# Interface chemistry of a minibinder against a Halostella DUF7344 protein

The target is a DUF7344 domain-containing protein from Halostella. Its binding site spans two loops and neighbouring strand and helix residues, mixing acidic side chains with nonpolar surface. The binder is a helical minibinder of 83 residues.

Target sequence: MSKVLSSKDKEQSNTVAYGLDPELDAIFRLLSSQRRRYVLHSLKEYEDPLTLADLAKEVGIRETDGASSDVSVEEVKRISISLYHTHIPKLRDANIVQYDQETEIVTLSDKGVRWEEYEERLQVKNPDPAE

Starting binder sequence: SKEEAREEMKEAIHEQMRKFREAYRASGGRADPEVKRLAKRYFEEALAVIRRVGGLVSEEEKERWIRKLEEVFEIILRILRRR

Folding the sequences together gives this model.
């Protein structure tokens, strides 16, 4: 009984996860972007809400892959524009982050916390092959 | 002007966040009684700014800004409870 159920559960889980769960597919596509992954990691690391400008700076630092602890004002501005027009809207529509346009504050939702933790574990097991 | 008041209220909330982050980091990420006291003080400081300049916008908008400040403070309190 348990072996048969475990085997069926395992195959059903694989089948459902592959192409049959629209929410999982949408999240997978969201997290395919390195910049969006860095957004989640930055928000999670601080545990505090971040202004859009602070978030852009933290994302920029991460995009140097440890080469620098500082990012030019020009690059922060370019990242801010990209976050504002592309990445924050996608993350907000998926209920991963919240963004208040009046305060310019970004927060990680409870759903966002769970998916950041999942993505972080995947990075440990499957590091970027382009070292 | 109304735009200047909104900017000042936004900056008050940002200042609350910045000051809390500095105090929390300085404590080593602990919810010491001093960090809790400072968090309340920073909230009250930001609230005073909003009340002072909020007269330049409608009462409805002023109350909306106070709710935004309270939302940030609730996140701060949640962080402090986990420690």
């Amino acid at each position: 009984m348990s072996k048969v159920l475990s085997s069926k559960d395992k195959e059903q889980s694989n089948t459902v996860a592959y192409g049959l769960d629209p929410e999982l597919d949408a999240i997978f596509r969201l997290l395919s972007s390195q910049r969006r992954r860095y957004v989640l990691h930055s928000l999670k690391e601080y545990e505090d809400p971040l202004t859009l400008a602070d978030l852009a700076k933290e994302v920029g630092i991460r995009e140097t892959d440890g080469a620098s602890s500082d990012v030019s004002v020009e690059e922060v501005k370019r990242i801010s524009i990209s976050l504002y027009h592309t990445h924050i809207p996608k993350l907000r529509d998926a209920n991963i982050v919240q963004y208040d346009q009046e305060t310019e504050i970004v927060t990680l939702s409870d759903k966002g916390v769970r998916w950041e933790e999942y993505e972080e574990r995947l990075q440990v097991k499957n590091p970027d092959p382009a070292e | 002007s109304k735009e200047e008041a909104r900017e000042e209220m936004k900056e008050a909330i940002h200042e609350q966040m910045r000051k809390f982050r500095e105090a929390y980091r300085a404590s080593g990420g602990r919810a010491d009684p001093e960090v809790k006291r400072l968090a309340k003080r920073y909230f009250e400081e930001a609230l005073a700014v909003i009340r002072r300049v909020g007269g330049l916008v409608s009462e409805e908008e002023k109350e909306r800004w106070i709710r935004k400040l309270e939302e940030v403070f609730e996140i701060i309190l949640r962080i402090l409870r986990r420690r």

All structures and binding effects described here are computed predictions, and none has been measured. Each design applies its swaps to the template, meaning the best binder so far, and is compared with it. Swaps are always in the binder, and residues belong to the binder unless identified as the target's.

## The two target loops

Design 1, the p.Lys10Tyr and p.Trp65Glu variant, is predicted to bind the target far worse. In the template, Lys10 on helix 1 rests against target Thr103 and forms a salt bridge with target Glu104, while Trp65 on helix 3 covers target Glu102 and Thr103. The variant cannot be placed reliably on the target. Removing a positive charge and adding a negative one beside this acidic loop plausibly hurts, although the swaps cannot be judged separately.

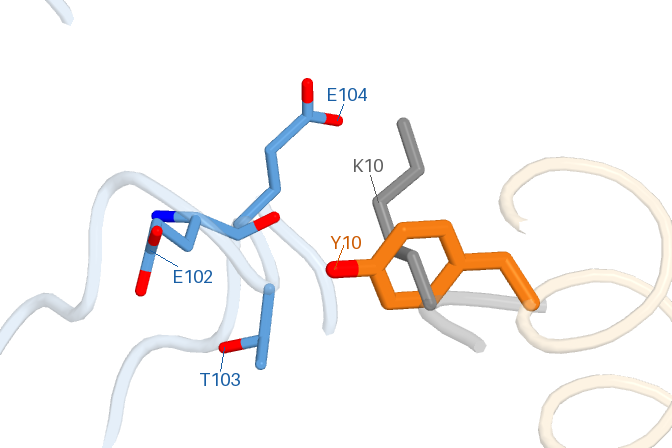
The p.Lys10Tyr swap overlaid on the template's pose, with the old side chain gray, the new one orange, and target Glu102, Thr103 and Glu104 blue. In every panel, a dashed line is a polar contact in that particular model; a bond that most other predictions lack is treated as absent in the text.

In design 2, p.Tyr24His and p.Ile76Tyr make the binder bind better in the prediction. Tyr24 on helix 1 only grazes target Glu47, and His24 has no stable contact. On helix 3, Ile76 makes no lasting contact, whereas Tyr76 lies against target Pro49. Arg21 also gains contact with target Leu50. Aromatic rings pack well on proline, which may explain the gain. This design becomes the template.

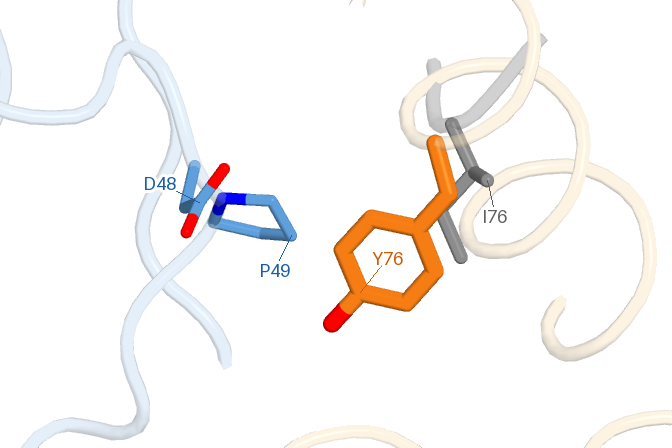
The p.Ile76Tyr swap beside target Asp48 and Pro49.

As for p.Arg25Gln and p.Tyr76Arg in design 3, the binder ends up with about the same predicted binding. Arg25 on helix 1 packs against and hydrogen-bonds to target Tyr46 and pairs with target Glu58, while Gln25 merely brushes the tyrosine. Arg76 trades the ring's contact with target Pro49 for a salt bridge to target Asp48. The new charge pair may offset the losses, and the template is unchanged.

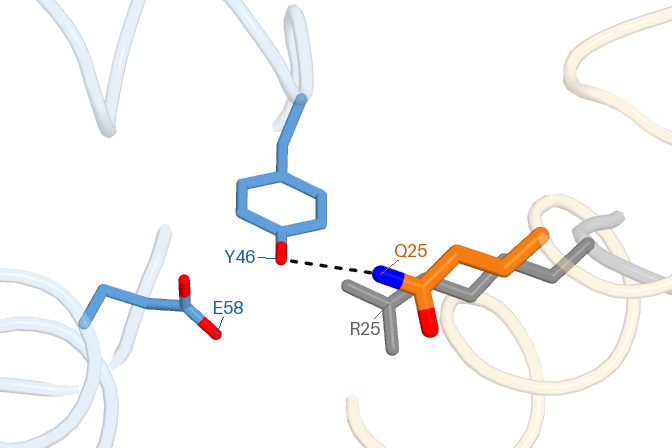
The p.Arg25Gln swap with target Tyr46 and Glu58.

Computationally, design 4, carrying p.His14Arg and p.Ile75Glu, binds far less favorably than the template. His14 on helix 1 touches target Thr51 and hydrogen-bonds to the backbone of target Thr103. Arg14 keeps the packing but loses the bond. On helix 3, Glu75 meets target Pro49 as Ile75 does, but sets a charge against a nonpolar ring in an acidic loop. Either change could be costly.

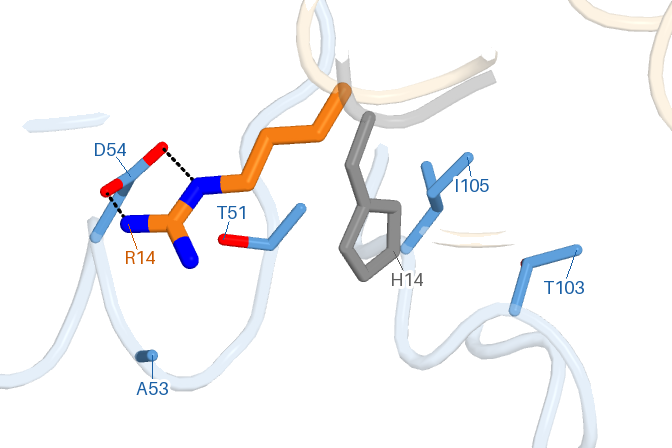
The p.His14Arg swap among target Thr51, Ala53, Asp54, Thr103 and Ile105.

## Helix 3 and the surface around target Pro49

Design 5, the p.Trp65Tyr and p.Ile75Tyr variant, is expected to bind the target worse. Tyr65 retains the tryptophan's contact with target Thr103 but not with target Glu102, and Lys68 also loses its packing and salt bridge with that glutamate. Tyr75 extends from target Pro49 to target Asp48. The wider contact brings no net benefit, though which swap is responsible is unresolved.

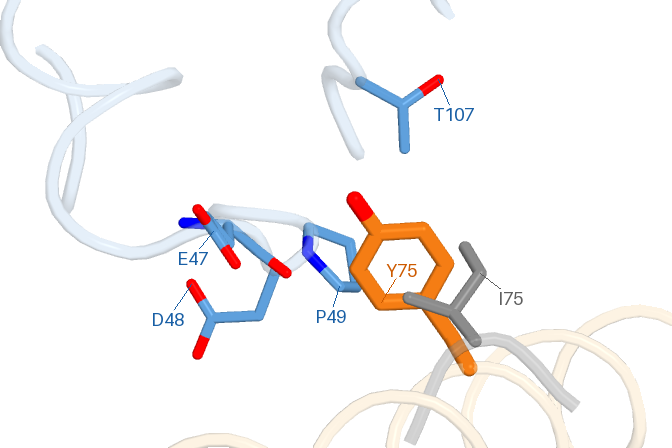
The p.Ile75Tyr swap near target Glu47, Asp48, Pro49 and Thr107.

In design 6, p.Arg21Thr and p.Ile75Met make no appreciable difference to modelled binding. On helix 1, the short Thr21 gives up the arginine's contact with target Leu50 and only skims target Asp48 and Pro49. Met75 stays on target Pro49 and also reaches target Thr107, while His24 and Arg25 gain polar contacts with target Asp48. Gains and losses appear to balance, and neither swap is carried forward.

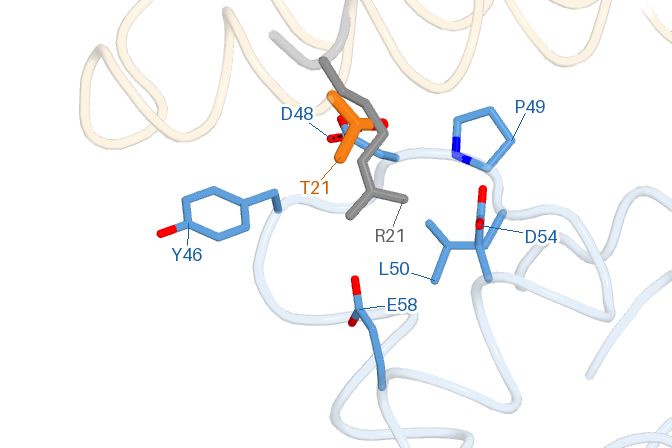
The p.Arg21Thr swap with target Tyr46, Asp48, Pro49, Leu50, Asp54 and Glu58.

With p.Lys68Asn and p.Ile75Val, design 7 ends up binding worse in the prediction. Lys68 on helix 3 forms salt bridges with target Asp100 and Glu102. The neutral Asn68 still touches target Thr103 but offers only a hydrogen bond to target Glu102 in their place. Val75 keeps the contact with target Pro49. Lost charge pairing is a likely cause, although the smaller valine may contribute.

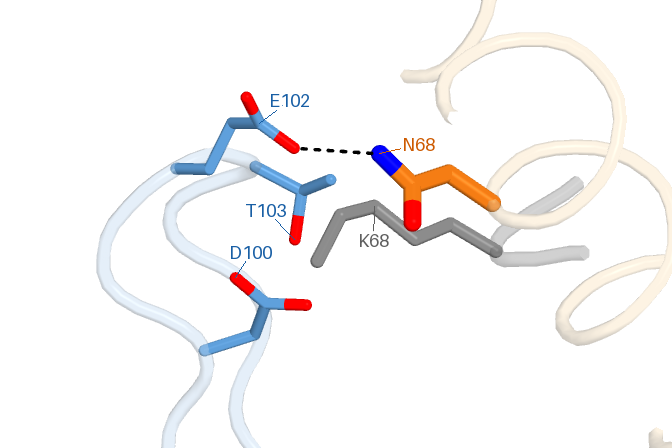
The p.Lys68Asn swap facing target Asp100, Glu102 and Thr103.

## The binding face of helix 1

Computationally, design 8, carrying p.Met17Leu and p.Glu61Gln, binds comparably to the template. Met17 on helix 1 sits among target Pro49, Leu50, Thr51 and Ile105, and leucine keeps all but the threonine, suggesting that another aliphatic side chain can serve. On helix 3, Gln61 removes a negative charge near target Glu102 and makes no stable contact. Easing that repulsion yields no evident gain in this pairing, and the template stays.

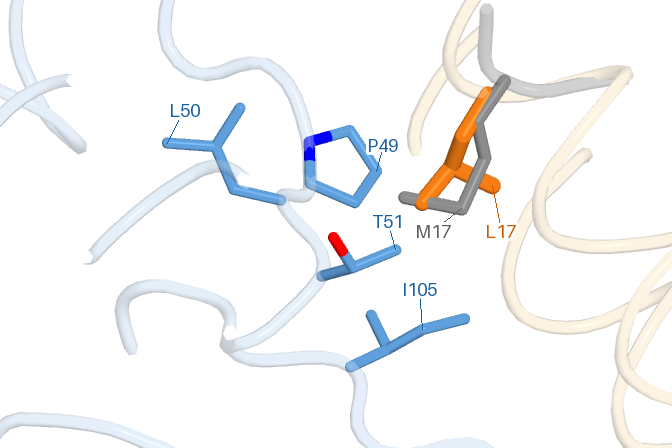
The p.Met17Leu swap among target Pro49, Leu50, Thr51 and Ile105.

Design 9, the p.His14Arg and p.Phe73Leu variant, is predicted to bind the target far worse. Arg14 remains on target Thr51 and gains a salt bridge with target Glu104, but again lacks the bond to the backbone of target Thr103. Position 73 on helix 3 does not engage the target with either residue. The salt bridge seems a poor substitute for the histidine's fit, though Leu73 could also disturb the binder's own packing.

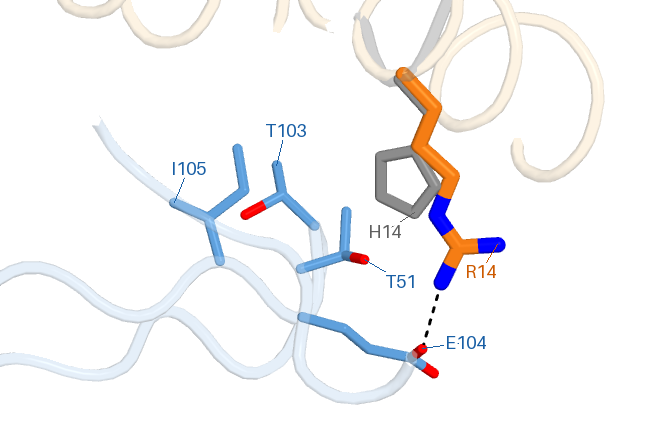
The p.His14Arg swap with target Thr51, Thr103, Glu104 and Ile105.

In design 10, p.His24Tyr and p.Val53Ile improve predicted binding. Tyrosine, the starting residue at position 24, now lies against target Tyr46, where His24 has no stable partner. Ile79 gains contact with target Glu47, and Arg21 leaves target Leu50. Position 53 on helix 2 has no lasting target contact before or after. The aromatic pairing may help, as may an indirect effect of Ile53. This design becomes the template.

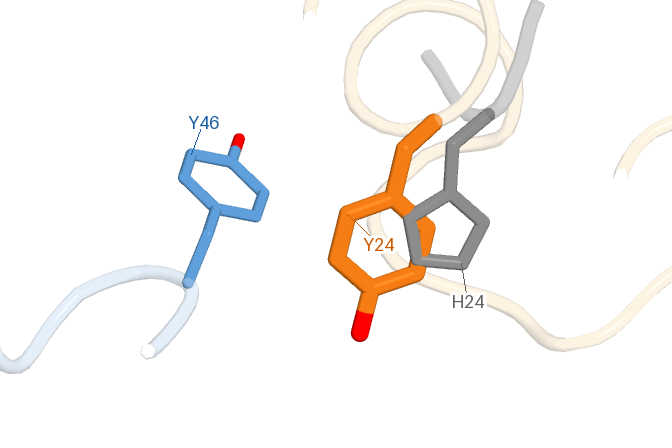
The p.His24Tyr swap beside target Tyr46.

As for p.Met17Tyr and p.Tyr76Gly in design 11, the binder ends up with far worse computed binding. Tyr17 holds on to target Pro49 but loses the methionine's contacts with target Leu50, Thr51 and Ile105. Gly76 has no side chain to cover target Pro49, and glycine tends to destabilize helices. Tyr24 also leaves target Tyr46, and Arg25 parts from target Glu58. Both swaps plausibly erode the interface.

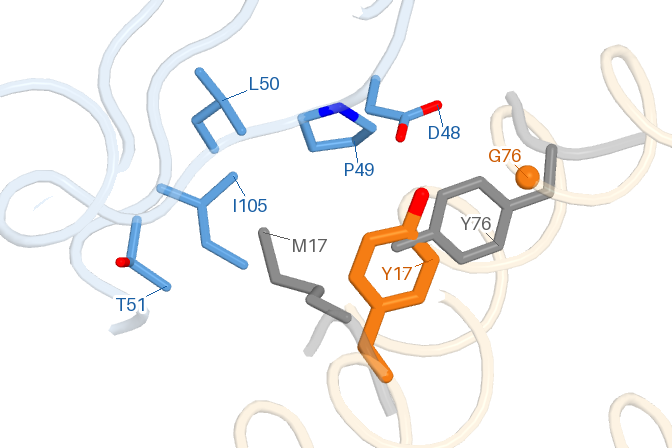
The p.Met17Tyr and p.Tyr76Gly swaps with target Asp48, Pro49, Leu50, Thr51 and Ile105.

Computationally, design 12, carrying p.Arg21Tyr and p.Arg82Tyr, binds far less favorably than the template. In the current template, Arg21 pairs with target Asp54, and Arg82 on helix 3 with target Glu47. Both salt bridges disappear. Tyr21 instead contacts target Tyr46, Asp48 and Leu50 and hydrogen-bonds to the backbone of target Pro49, while Tyr82 finds no partner. Tyr24 and Arg25 lose target Tyr46, and Arg25 loses target Glu58. The new packing apparently cannot repay the lost charges and displaced neighbours.

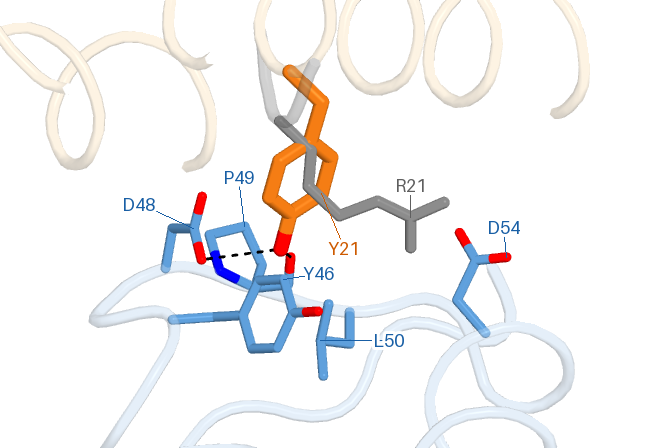
The p.Arg21Tyr swap among target Tyr46, Asp48, Pro49, Leu50 and Asp54.

Design 13, the p.His14Arg and p.Ala31Gly variant, is expected to bind the target far worse. Arg14 touches target Thr51 but once more forfeits the bond to the backbone of target Thr103. Position 31 lies in a loop and makes no stable target contact. The same large loss with three different companion swaps strongly suggests that replacing His14 is the cause.

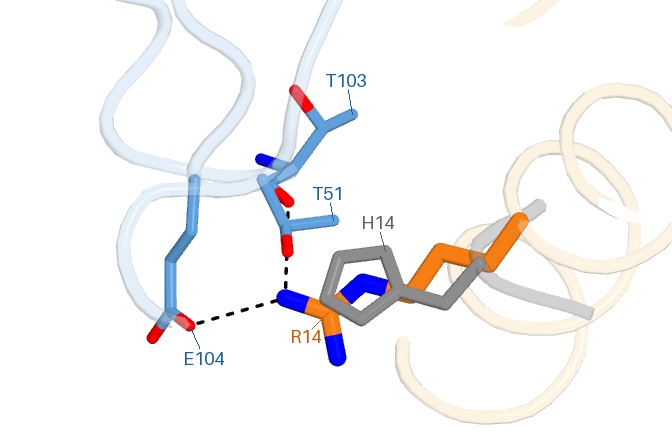
The p.His14Arg swap near target Thr51, Thr103 and Glu104.

In design 14, p.Met17Tyr and p.Val49Ile make modelled binding far worse. Here Tyr17 retains target Pro49, Leu50 and Thr51 and adds hydrogen bonds to target Asp54 and the backbone of target Thr51. Position 49 on helix 2 stays out of the interface. As in design 11, position 17 loses target Ile105 and Tyr24 loses target Tyr46. A rigid, bulky ring probably fits this spot poorly, even when its hydroxyl has polar partners nearby.

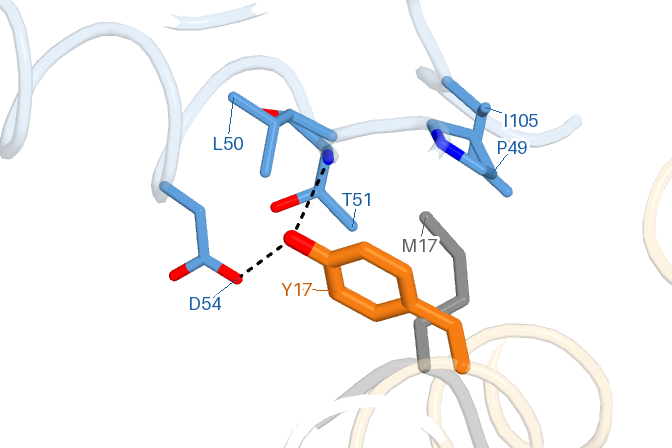
The p.Met17Tyr swap with target Pro49, Leu50, Thr51, Asp54 and Ile105.

## The acidic flanks of the site

With p.Ala48Ser and p.Trp65Phe, design 15 ends up with predicted binding about as good as before. Phe65 covers target Glu102 and Thr103 as tryptophan does, and position 48 on helix 2 has no stable target contact. Lys68 leaves target Glu102, losing that salt bridge, and settles against target Asp100 and Ile105. A smaller nonpolar ring therefore seems adequate, and that particular bridge replaceable. The template is retained.

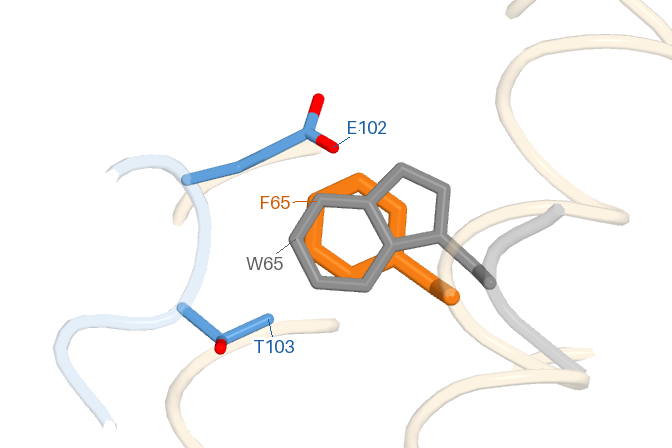
The p.Trp65Phe swap beside target Glu102 and Thr103.

Computationally, design 16, carrying p.Arg25Lys and p.Lys68Tyr, binds far less favorably than the template. In the template, Arg25 rests on target Tyr46 and pairs with target Asp48 and Glu58, while Lys68 pairs with target Asp100 and Glu102. No dependable bound arrangement emerges for the variant, so its contacts are unknown. Because Lys25 conserves its charge and Tyr68 does not, position 68 is the likelier cause, in line with design 7.

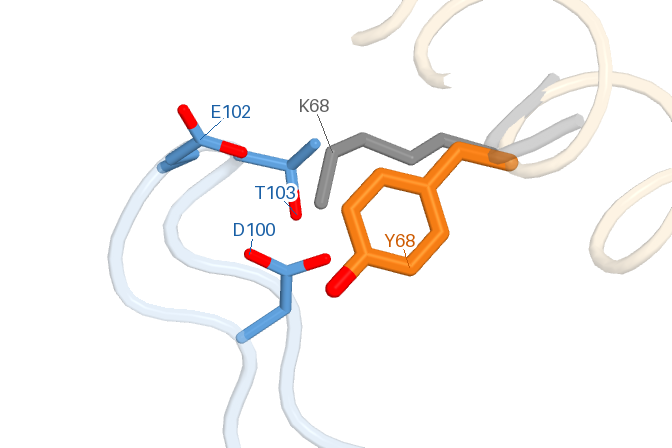
The p.Lys68Tyr swap overlaid on the template's pose, with target Asp100, Glu102 and Thr103.

Design 17, the p.Ile50Val and p.Ile75Glu variant, is predicted to bind the target worse. Position 50 on helix 2 does not engage the target, and Glu75 preserves the contact with target Pro49. Arg21 replaces Tyr24 against target Tyr46. As in design 4, a carboxylate probably suits the proline and its acidic neighbours less well than isoleucine does, although an internal effect of Val50 is not excluded.

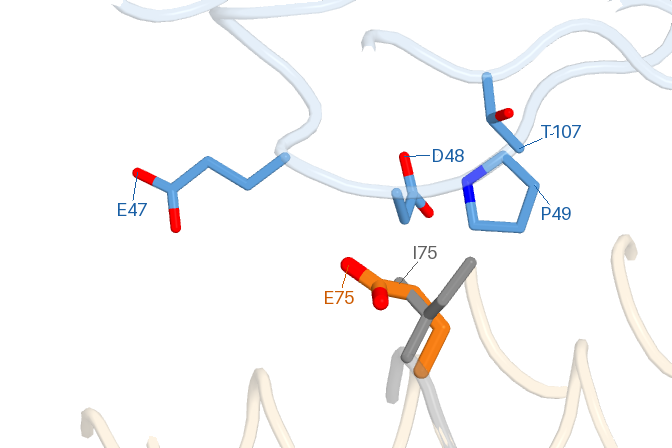
The p.Ile75Glu swap near target Glu47, Asp48, Pro49 and Thr107.

In design 18, p.Lys10Asn and p.Arg25Phe make computed binding far worse. Asn10 loses the lysine's salt bridge with target Glu104 and only grazes target Glu102 and Thr103. Phe25 stays on target Tyr46 but cannot pair with target Asp48 or Glu58, and Tyr24 loses its aromatic partner. Since design 3 tolerates a neutral residue at position 25, the loss may stem from removing Lys10 or from the phenyl ring itself.

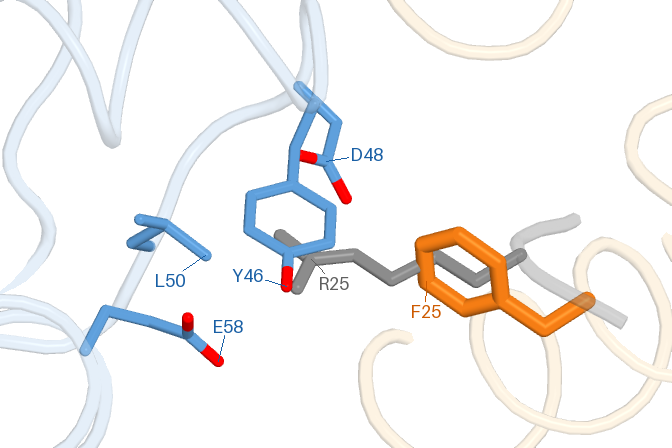
The p.Arg25Phe swap with target Tyr46, Asp48, Leu50 and Glu58.

## The interface as a whole

The best binder overall is design 10, which is predicted to bind far better than the start. Because position 24 returns to tyrosine, it differs from the start only by p.Val53Ile and p.Ile76Tyr.

Final binder sequence: SKEEAREEMKEAIHEQMRKFREAYRASGGRADPEVKRLAKRYFEEALAVIRRIGGLVSEEEKERWIRKLEEVFEIYLRILRRR

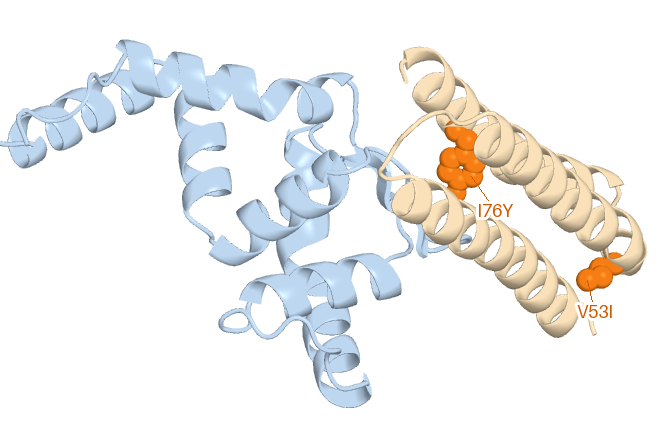
The final complex, with the target pale blue, the binder pale orange, and the side chains changed by p.Val53Ile and p.Ile76Tyr as orange spheres.

The predictions favor a closely fitting, largely nonpolar centre. Position 17 suits methionine or leucine against target Pro49, Leu50 and Ile105, and position 14 suits histidine, bonded to the backbone of target Thr103. Isoleucine or methionine at 75 and tyrosine at 76 cover target Pro49. Tryptophan or phenylalanine serves at 65, and Tyr24 can rest on target Tyr46.

Around this centre, the predictions favor positive charges facing the target's acids, most clearly Lys68 near target Asp100 and Glu102, and Lys10 near target Glu104. Arginines at 21, 25, 64 and 82 extend the pattern, although 21 and 25 each accept a neutral polar residue in one design, and 64 is untested.

The changes to avoid are arginine at 14, tyrosine at 17, glutamate at 65 or 75, glycine at 76, and aromatic rings in place of salt-bridging lysines and arginines. Since swaps come in pairs, these preferences are inferences, firmest where a result recurs, as at positions 14 and 17. At both, new polar contacts fail to rescue predicted binding once the original fit is lost.